# Engineering a nanobody against a bacterial DUF6876 domain-containing protein

Target sequence: MSDLLPIASRNQYTDGVQYLAEHGEAYWLIDAIASWQTDPRVSQDAMLQQFQFWTLTVNDDHSARLVCERDEGNVALTQDIPFTDFPLKRVKLYFQNGVVLLPSEY

Starting nanobody: QWQLVESGGGLVQAGGSLRLSCTASGFTFDFLMMGWYRQTAGNEREWVAFIFRNGNTAYADSVKGRFTISRDNAKNTVYLQMNSLKPEDTAVYYCAARDLRLGDRRHWGQGTPVTVSS

The predicted pose of the binder on its target:
């Protein structure tokens, strides 16, 4: 008798985040946020387990920096990105309960 | 215009308890991330606890197991129940609120002093 295995239970994202990823060719950004979730700097942080503030800032030379904050001004980690053609200079995303979402979707 | 009004601070002996309250007005309370910070003279404000609209909470290691944050949406109020107080808990306690739907910046109350004597 075979048991059904659960469908893969991974971090998810909202319709607005999907639109952003598709139109900005930016599924890598969602993947980057997801990949940090198992790092001890995130997984063992009491604030980050309940809510995460993610900001991507793109520089004029097409380099970028991804920042995760516990709250305004309280940086938990940064990731330097050597090159991106992401179309926006700055975007904010939230991560809560396994879901990447836009602030307007909260 | 918004307001955050803290109350419940005071002088208490070590081992005692206090309950702080913070009432928010001029916000859409349901969207607020509410929290408590504390500050001693000459130091930066230190995070103590957060509570989110879904009821999830987070605590600083120094207070975990002793402090409980809760919210009453009908009263637009967040509470901090502080038990087993220690002299090192002496600080001015600040209520903080941030509307996560608007992506707003953090707003502060005026603070309520707490003194824990030996």
């Amino acid at each position: 008798m075979s048991d059904l295995l659960p469908i893969a239970s991974r971090n998810q994202y909202t319709d607005g985040v999907q639109y952003l990823a598709e139109h900005g060719e930016a599924y890598w950004l969602i993947d980057a946020i997801a990949s940090w979730q198992t790092d001890p700097r995130v997984s063992q942080d009491a604030m980050l387990q309940q809510f995460q503030f993610w900001t991507l800032t793109v520089n004029d030379d097409h380099s970028a920096r991804l920042v995760c904050e516990r709250d305004e001004g309280n940086v938990a980690l940064t990731q330097d990105i050597p090159f991106t053609d992401f179309p926006l200079k700055r975007v904010k995303l939230y991560f809560q309960n396994g879901v990447v979402l836009l602030p307007s979707e909260y | 215009q918004w307001q955050l009004v803290e109350s419940g601070g005071g002088l208490v002996q070590a081992g005692g308890s206090l309950r702080l309250s913070c009432t928010a007005s001029g916000f859409t309370f349901d969207f607020l991330m509410m929290g408590w910070y504390r500050q001693t003279a000459g130091n930066e404000r230190e995070w103590v606890a957060f509570i989110f609209r879904n009821g999830n909470t987070a605590y600083a290691d120094s207070v975990k197991g002793r402090f409980t944050i809760s919210r009453d949406n009908a009263k637009n109020t967040v509470y901090l129940q502080m038990n087993s107080l220690k002299p090192e808990d002496t600080a001015v306690y600040y209520c903080a609120a941030r509307d996560l739907r608007l992506g707003d910046r953090r707003h502060w109350g005026q603070g309520t002093p707490v003194t824990v004597s030996s």

The site on the target, a DUF6876 domain-containing protein, combined a nonpolar surface (M47, F51, F53, Y94 and Y106) with polar Q50, acidic D71 and E72, and basic K92. The starting nanobody covered it with its three complementarity-determining regions (CDRs) and framework residues Y37 and W47.

Every structure and binding outcome here is a prediction, with no affinity measurement behind it. Residues are numbered sequentially along each chain, without an antibody numbering scheme. All edits were in the nanobody, and each mutant was made from and compared with the best design so far, the incumbent.

1. F31Y+R53G+R101Y was expected to be a much weaker binder than the start. Nanobody R53 in CDR2 and R101 in CDR3 had both rested against target Y106 and hydrogen-bonded to its backbone, while F31 in CDR1 only grazed it. The mutant could not be placed reliably on the target. Removing both arginines may have released the target's C-terminal end, although the edits were not tested separately.

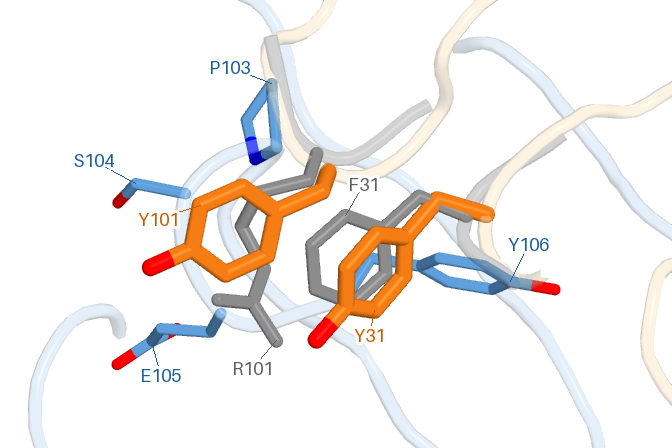
R101Y and F31Y near target S104 and Y106, with old side chains in gray, new ones in orange and target residues in blue. Each close-up shows one of several predicted models, with close polar atoms joined by dashes; the discussion ignores those that don't recur across predictions.

2. N56H+L100H+G103L was predicted to diminish binding sharply, and its placement was uncertain. In CDR3, L100 had nestled among target F51, F53, Y94 and Y106, while G103 scarcely reached Y94. In CDR2, N56 had hydrogen-bonded to target Q50. Histidine plausibly fitted the aromatic cluster less well than leucine, but any of the edits could have contributed.

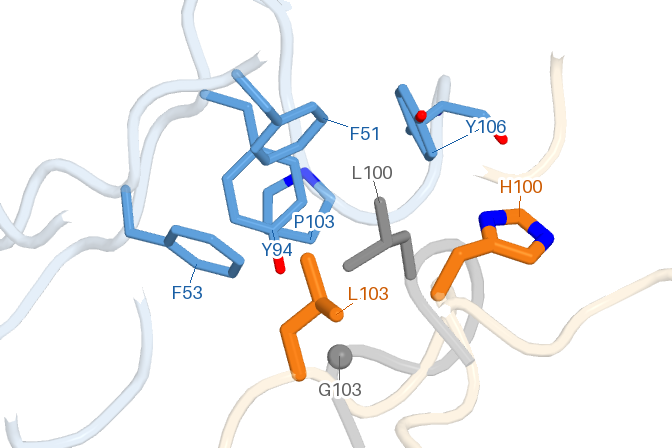
L100H and G103L beside target F51, F53, Y94, P103 and Y106.

3. With F52Y+L100E+R106W, the modelled interaction became much weaker. Nanobody F52 had lain against target Q50 and F51, and R106 in CDR3 had formed a salt bridge with target D71. No dependable complex emerged. Losing that bridge and putting a carboxylate into the aromatic cluster were both likely penalties.

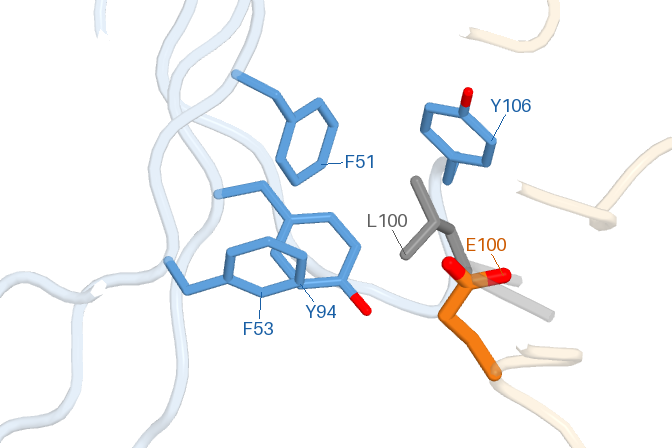
L100E, overlaid on the incumbent's pose, with target F51, F53, Y94 and Y106.

4. M33K+A58Y+G103V was far inferior by the score and had no clear binding mode. M33 in CDR1 had contacted target F53, and the small A58 in CDR2 had fitted against target M47 and Q50. Tyrosine may have crowded that space, although its effect could not be separated from the others.

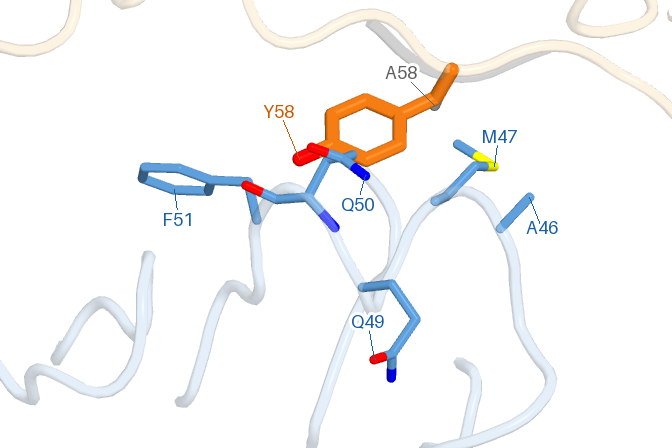
A58Y, superposed on the incumbent's pose, near target A46, M47 and Q50.

5. R98H alone was expected to reduce affinity greatly. This CDR3 arginine had leaned on target F53 and paired with target D71, despite lying near the like charge of target K92. Histidine is shorter and mostly neutral, so it probably could not sustain the salt bridge, but the mutant's structure was too uncertain to confirm this.

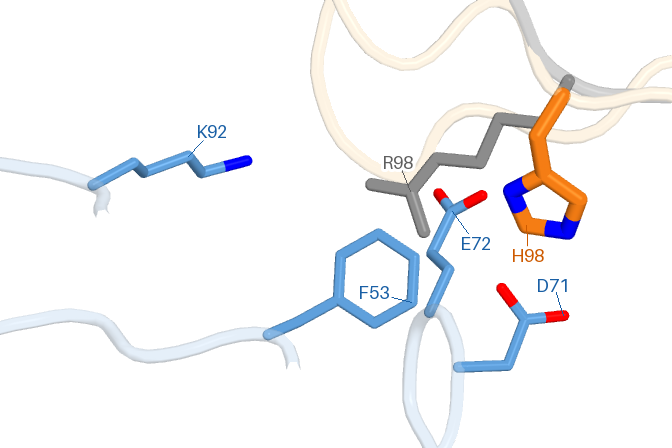
R98H, laid onto the incumbent's pose, with target F53, D71, E72 and K92.

6. R106I was predicted to diminish binding severely. Besides its salt bridge to target D71, nanobody R106 had made hydrogen bonds with target E72 that involved each residue's backbone. The mutant found no reliable position. Isoleucine has neither charge nor side-chain donors, which suggested that this acidic patch needed a polar partner.

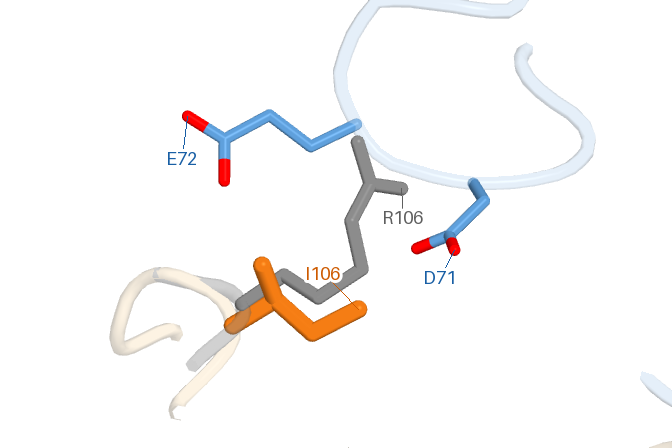
R106I beside target D71 and E72.

7. The N56T mutant was expected to be a far weaker binder. The nanobody's asparagine had hydrogen-bonded to target Q50, and the new contacts could not be assigned. Threonine is also polar, but its shorter, branched side chain may have missed that partner or altered the shape of CDR2.

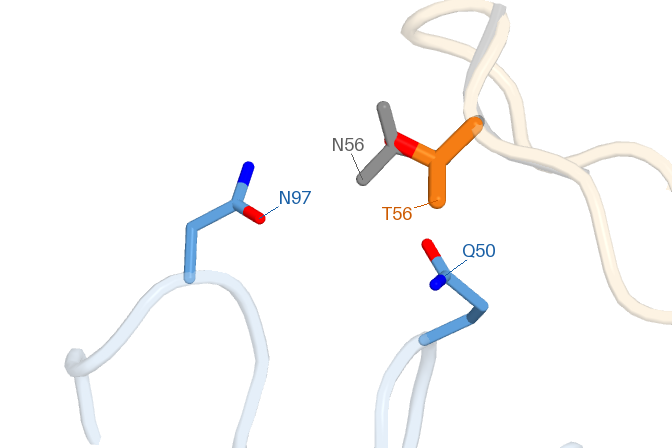
N56T, overlaid on the incumbent's pose, near target Q50 and N97.

8. N54I+T57I+G103I was expected to enhance affinity, and it replaced the start as the incumbent. Two marginal nanobody positions now made real contact: I54 in CDR2 met target Q96, and I103 in CDR3 lay against target K92. Nanobody I57, like the threonine before it, only brushed target Q50. Elsewhere, nanobody N56 gained a hydrogen bond to the backbone of target Q50, while nanobody R53 lost its bond to target Y106. Added packing plausibly accounted for the gain, though no single edit could be credited.

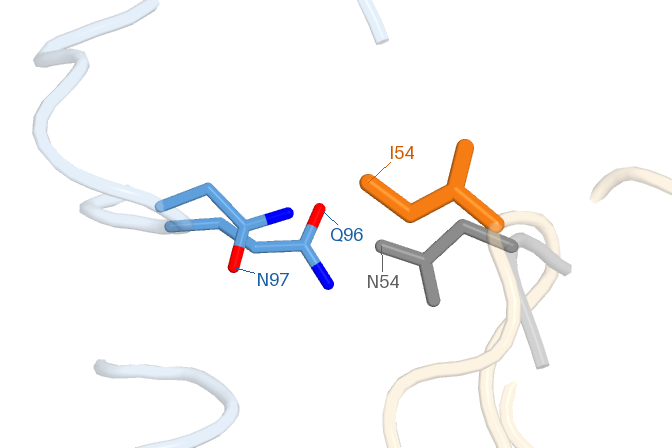
N54I beside target Q96 and N97.

9. F52L+L100F+R105Y was far inferior to the new incumbent by the score. Nanobody F52 had contacted target M47 and F51, whereas R105 in CDR3 had only skimmed target E72. With no trustworthy complex to inspect, lost surface at position 52 and excess bulk at position 100 both remained possible causes.

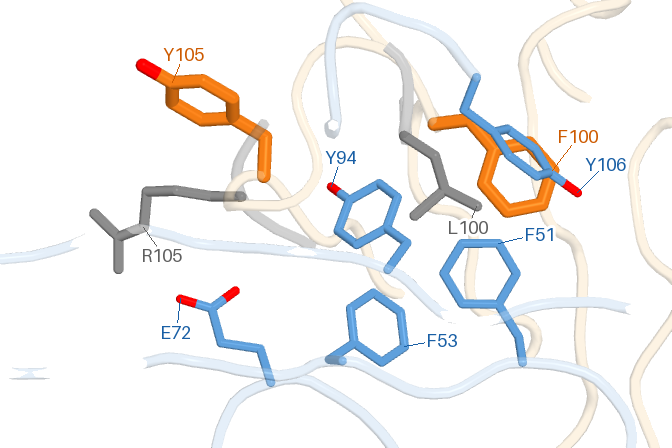
L100F and R105Y with target F51, F53, E72, Y94 and Y106.

10. I103D was predicted to boost binding and was carried forward. The aspartate kept the contact with target K92, added a salt bridge to it and also reached target P103. Nanobody R53 and R101 both gained hydrogen bonds to the backbone of target Y106. Because the edit stood alone, the gain belonged to it, most likely because a carboxylate complemented the lysine's charge as isoleucine could not.

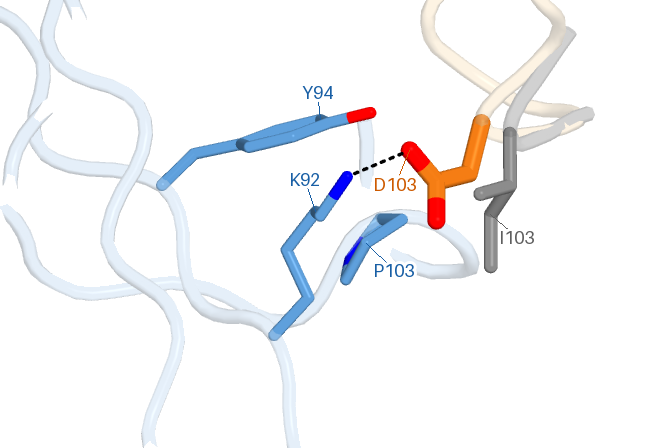
I103D beside target K92, Y94 and P103.

11. F31H+I54N+A58V left the modelled interaction about as strong as before, and the incumbent stayed. Nanobody H31 remained at the fringe of target Y106, position 54 exchanged packing for a hydrogen bond with target Q96, and V58 added contact with target A46. Nanobody N56 lost its contact with target Q96. These changes were either individually small or offset one another.

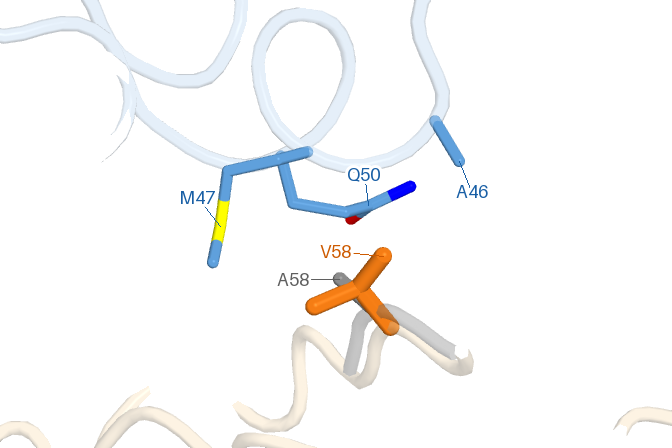
A58V beside target A46, M47 and Q50.

12. L100Y was expected to reduce affinity drastically. The leucine had filled the target's aromatic cluster while its backbone hydrogen-bonded to target Y94, and the mutant gave no convincing arrangement. Aromatic surroundings do not necessarily welcome another ring: the longer, flatter tyrosine probably did not fit a space suited to leucine.

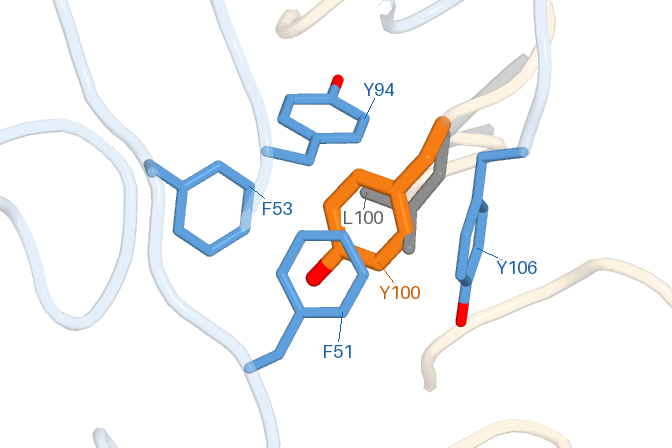
L100Y with target F51, F53, Y94 and Y106.

13. F52L+L100T+R106N made the modelled interaction much weaker and left the nanobody's position unresolved. The edits removed the ring that had met target F51, shortened the side chain in the aromatic cluster and took away a charge paired with target D71. Several losses may therefore have added together.

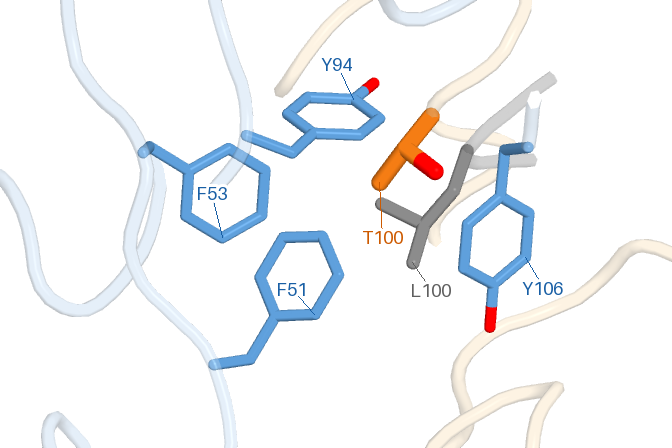
L100T, superposed on the incumbent's pose, with target F51, F53, Y94 and Y106.

14. A58Q was far inferior by the score. The glutamine retained alanine's contacts with target M47 and Q50, touched target A46 and hydrogen-bonded to its backbone. Nanobody N56 lost contact with target Q96, but that had also happened without a net penalty in mutant 11. The contacts thus did not explain the result.

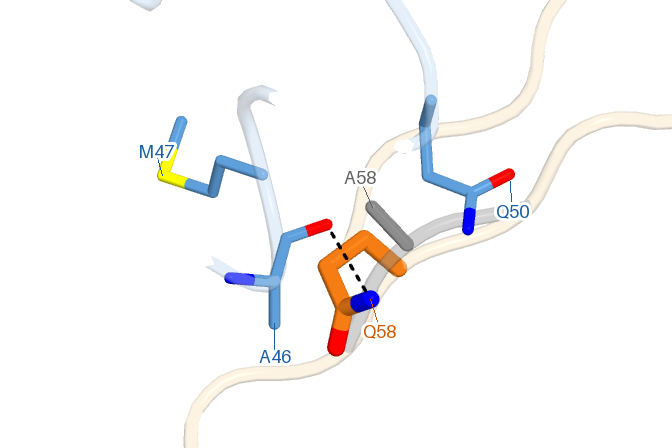
A58Q beside target A46, M47 and Q50.

15. R53W+N56S+R101Y was expected to be a much weaker binder, and its contacts could not be established. In the incumbent, N56 hydrogen-bonded to target Q50 and N97, while the two arginines between them held the backbone of target S104 and Y106. Serine may have been too short for the asparagine's role, consistent with N56T, but the arginine replacements could also have mattered.

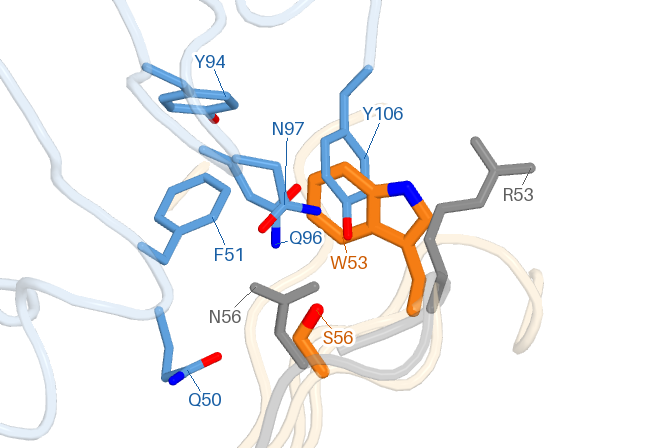
N56S and R53W, laid onto the incumbent's pose, near target Q50, Q96, N97 and Y106.

16. M33R+R53P+A58V was superior by the score and became the incumbent. In CDR1, R33 traded methionine's packing against target M47, F53 and D71 for a salt bridge with D71, joining nanobody R98 and R106 around that acid. In CDR2, P53 still touched target Y106 but made no hydrogen bond, and V58 extended to target A46. Nanobody I54 and N56 lost contact with target Q96. The new charge pair was a plausible source of the gain, although it was not isolated.

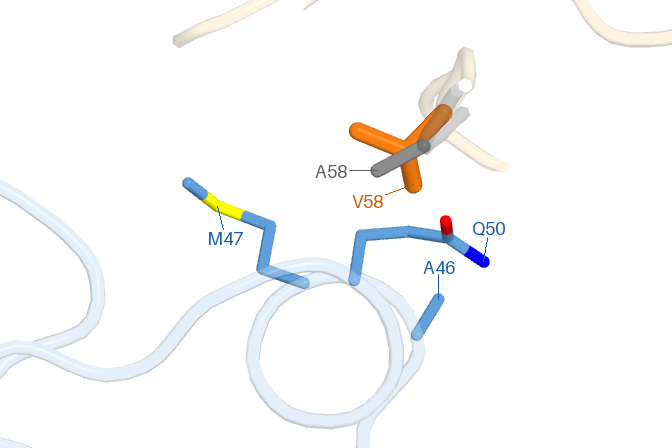
A58V with target A46, M47 and Q50.

17. R33M+P53K+D103G was predicted to diminish binding greatly. Nanobody M33 returned to target M47 and F53, giving up the salt bridge to D71. Nanobody G103 barely reached target Y94, whereas the aspartate had hydrogen-bonded to it and paired with target K92. Nanobody K53 kept contact with target Y106 and added a hydrogen bond through its own backbone, but this apparently could not make up for the lost charge pairs.

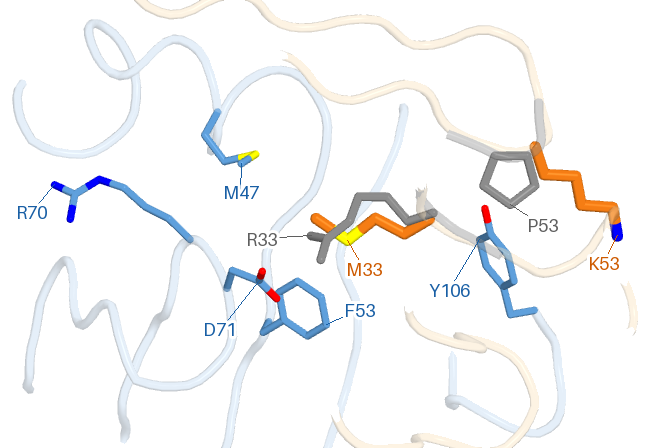
R33M and P53K with target M47, F53, D71 and Y106.

18. With L100G, the modelled interaction became far weaker. The incumbent's leucine had pressed against target F51, F53 and Y106, and without it no well-defined complex was obtained. Glycine presumably left the cluster unfilled and may also have loosened CDR3.

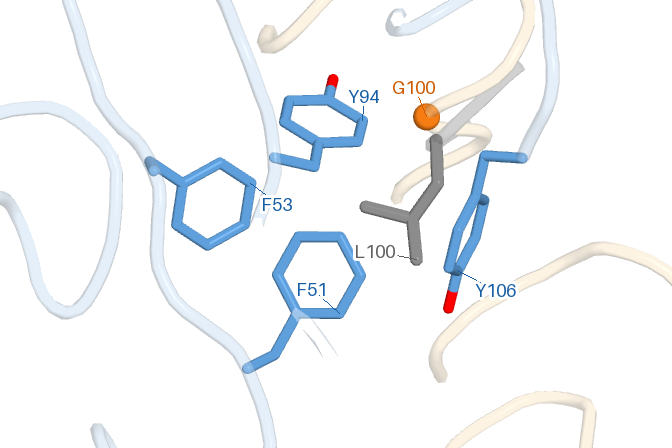
L100G with target F51, F53, Y94 and Y106.

19. F50W+R98I+R106V was expected to reduce affinity steeply, and the mutant could not be positioned with confidence. F50 in CDR2 had rested on target M47, and both arginines had paired with target D71. Their removal was a likely cause, given mutants 5 and 6, while the effect of tryptophan remained unknown.

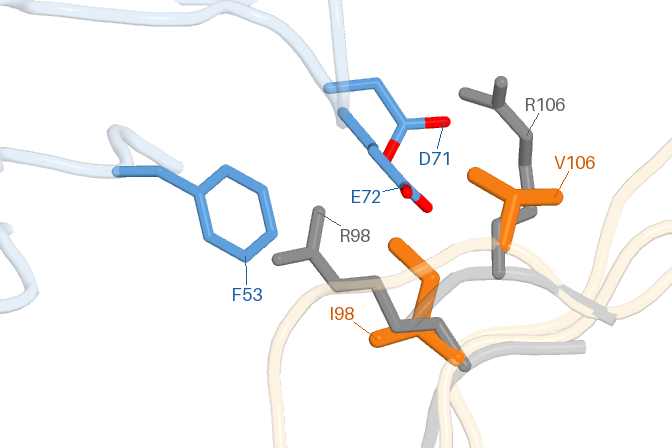
R98I and R106V, overlaid on the incumbent's pose, near target F53, D71 and E72.

Mutant 16 was the best design overall, carrying M33R+R53P+N54I+T57I+A58V+G103D relative to the start. It was expected to be a much stronger binder than the starting nanobody, and its interface was predicted with confidence.

Final nanobody: QWQLVESGGGLVQAGGSLRLSCTASGFTFDFLRMGWYRQTAGNEREWVAFIFPIGNIVYADSVKGRFTISRDNAKNTVYLQMNSLKPEDTAVYYCAARDLRLDDRRHWGQGTPVTVSS

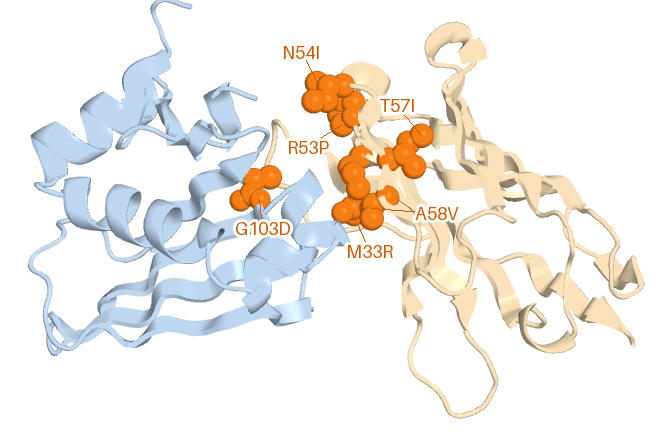
The final complex, with the target in pale blue, the nanobody in pale orange and side chains that differ from the start as orange spheres.

Against this target, the predictions favored a closely fitted nonpolar anchor supported by complementary charges. The anchor was nanobody L100, set against target F51, F53 and Y106. Arginines at nanobody positions 33, 98 and 106 surrounded target D71, with single edits supporting the latter two, and aspartate at 103 paired with target K92. In CDR2, the predictions favored asparagine at 56 for hydrogen bonding to target Q50, and a small nonpolar residue, alanine or valine, at 58. Nanobody W47, F50 and F52 covered the surface around target M47 and F51, although none was tested alone.

The changes to avoid, by the same predictions, were replacing nanobody L100 with a ring, a polar group or glycine, removing the charges facing target D71 and K92, and putting a long side chain at nanobody position 58. Even threonine for asparagine at position 56 was predicted to cost much of the binding, so shape appeared to matter alongside chemical class.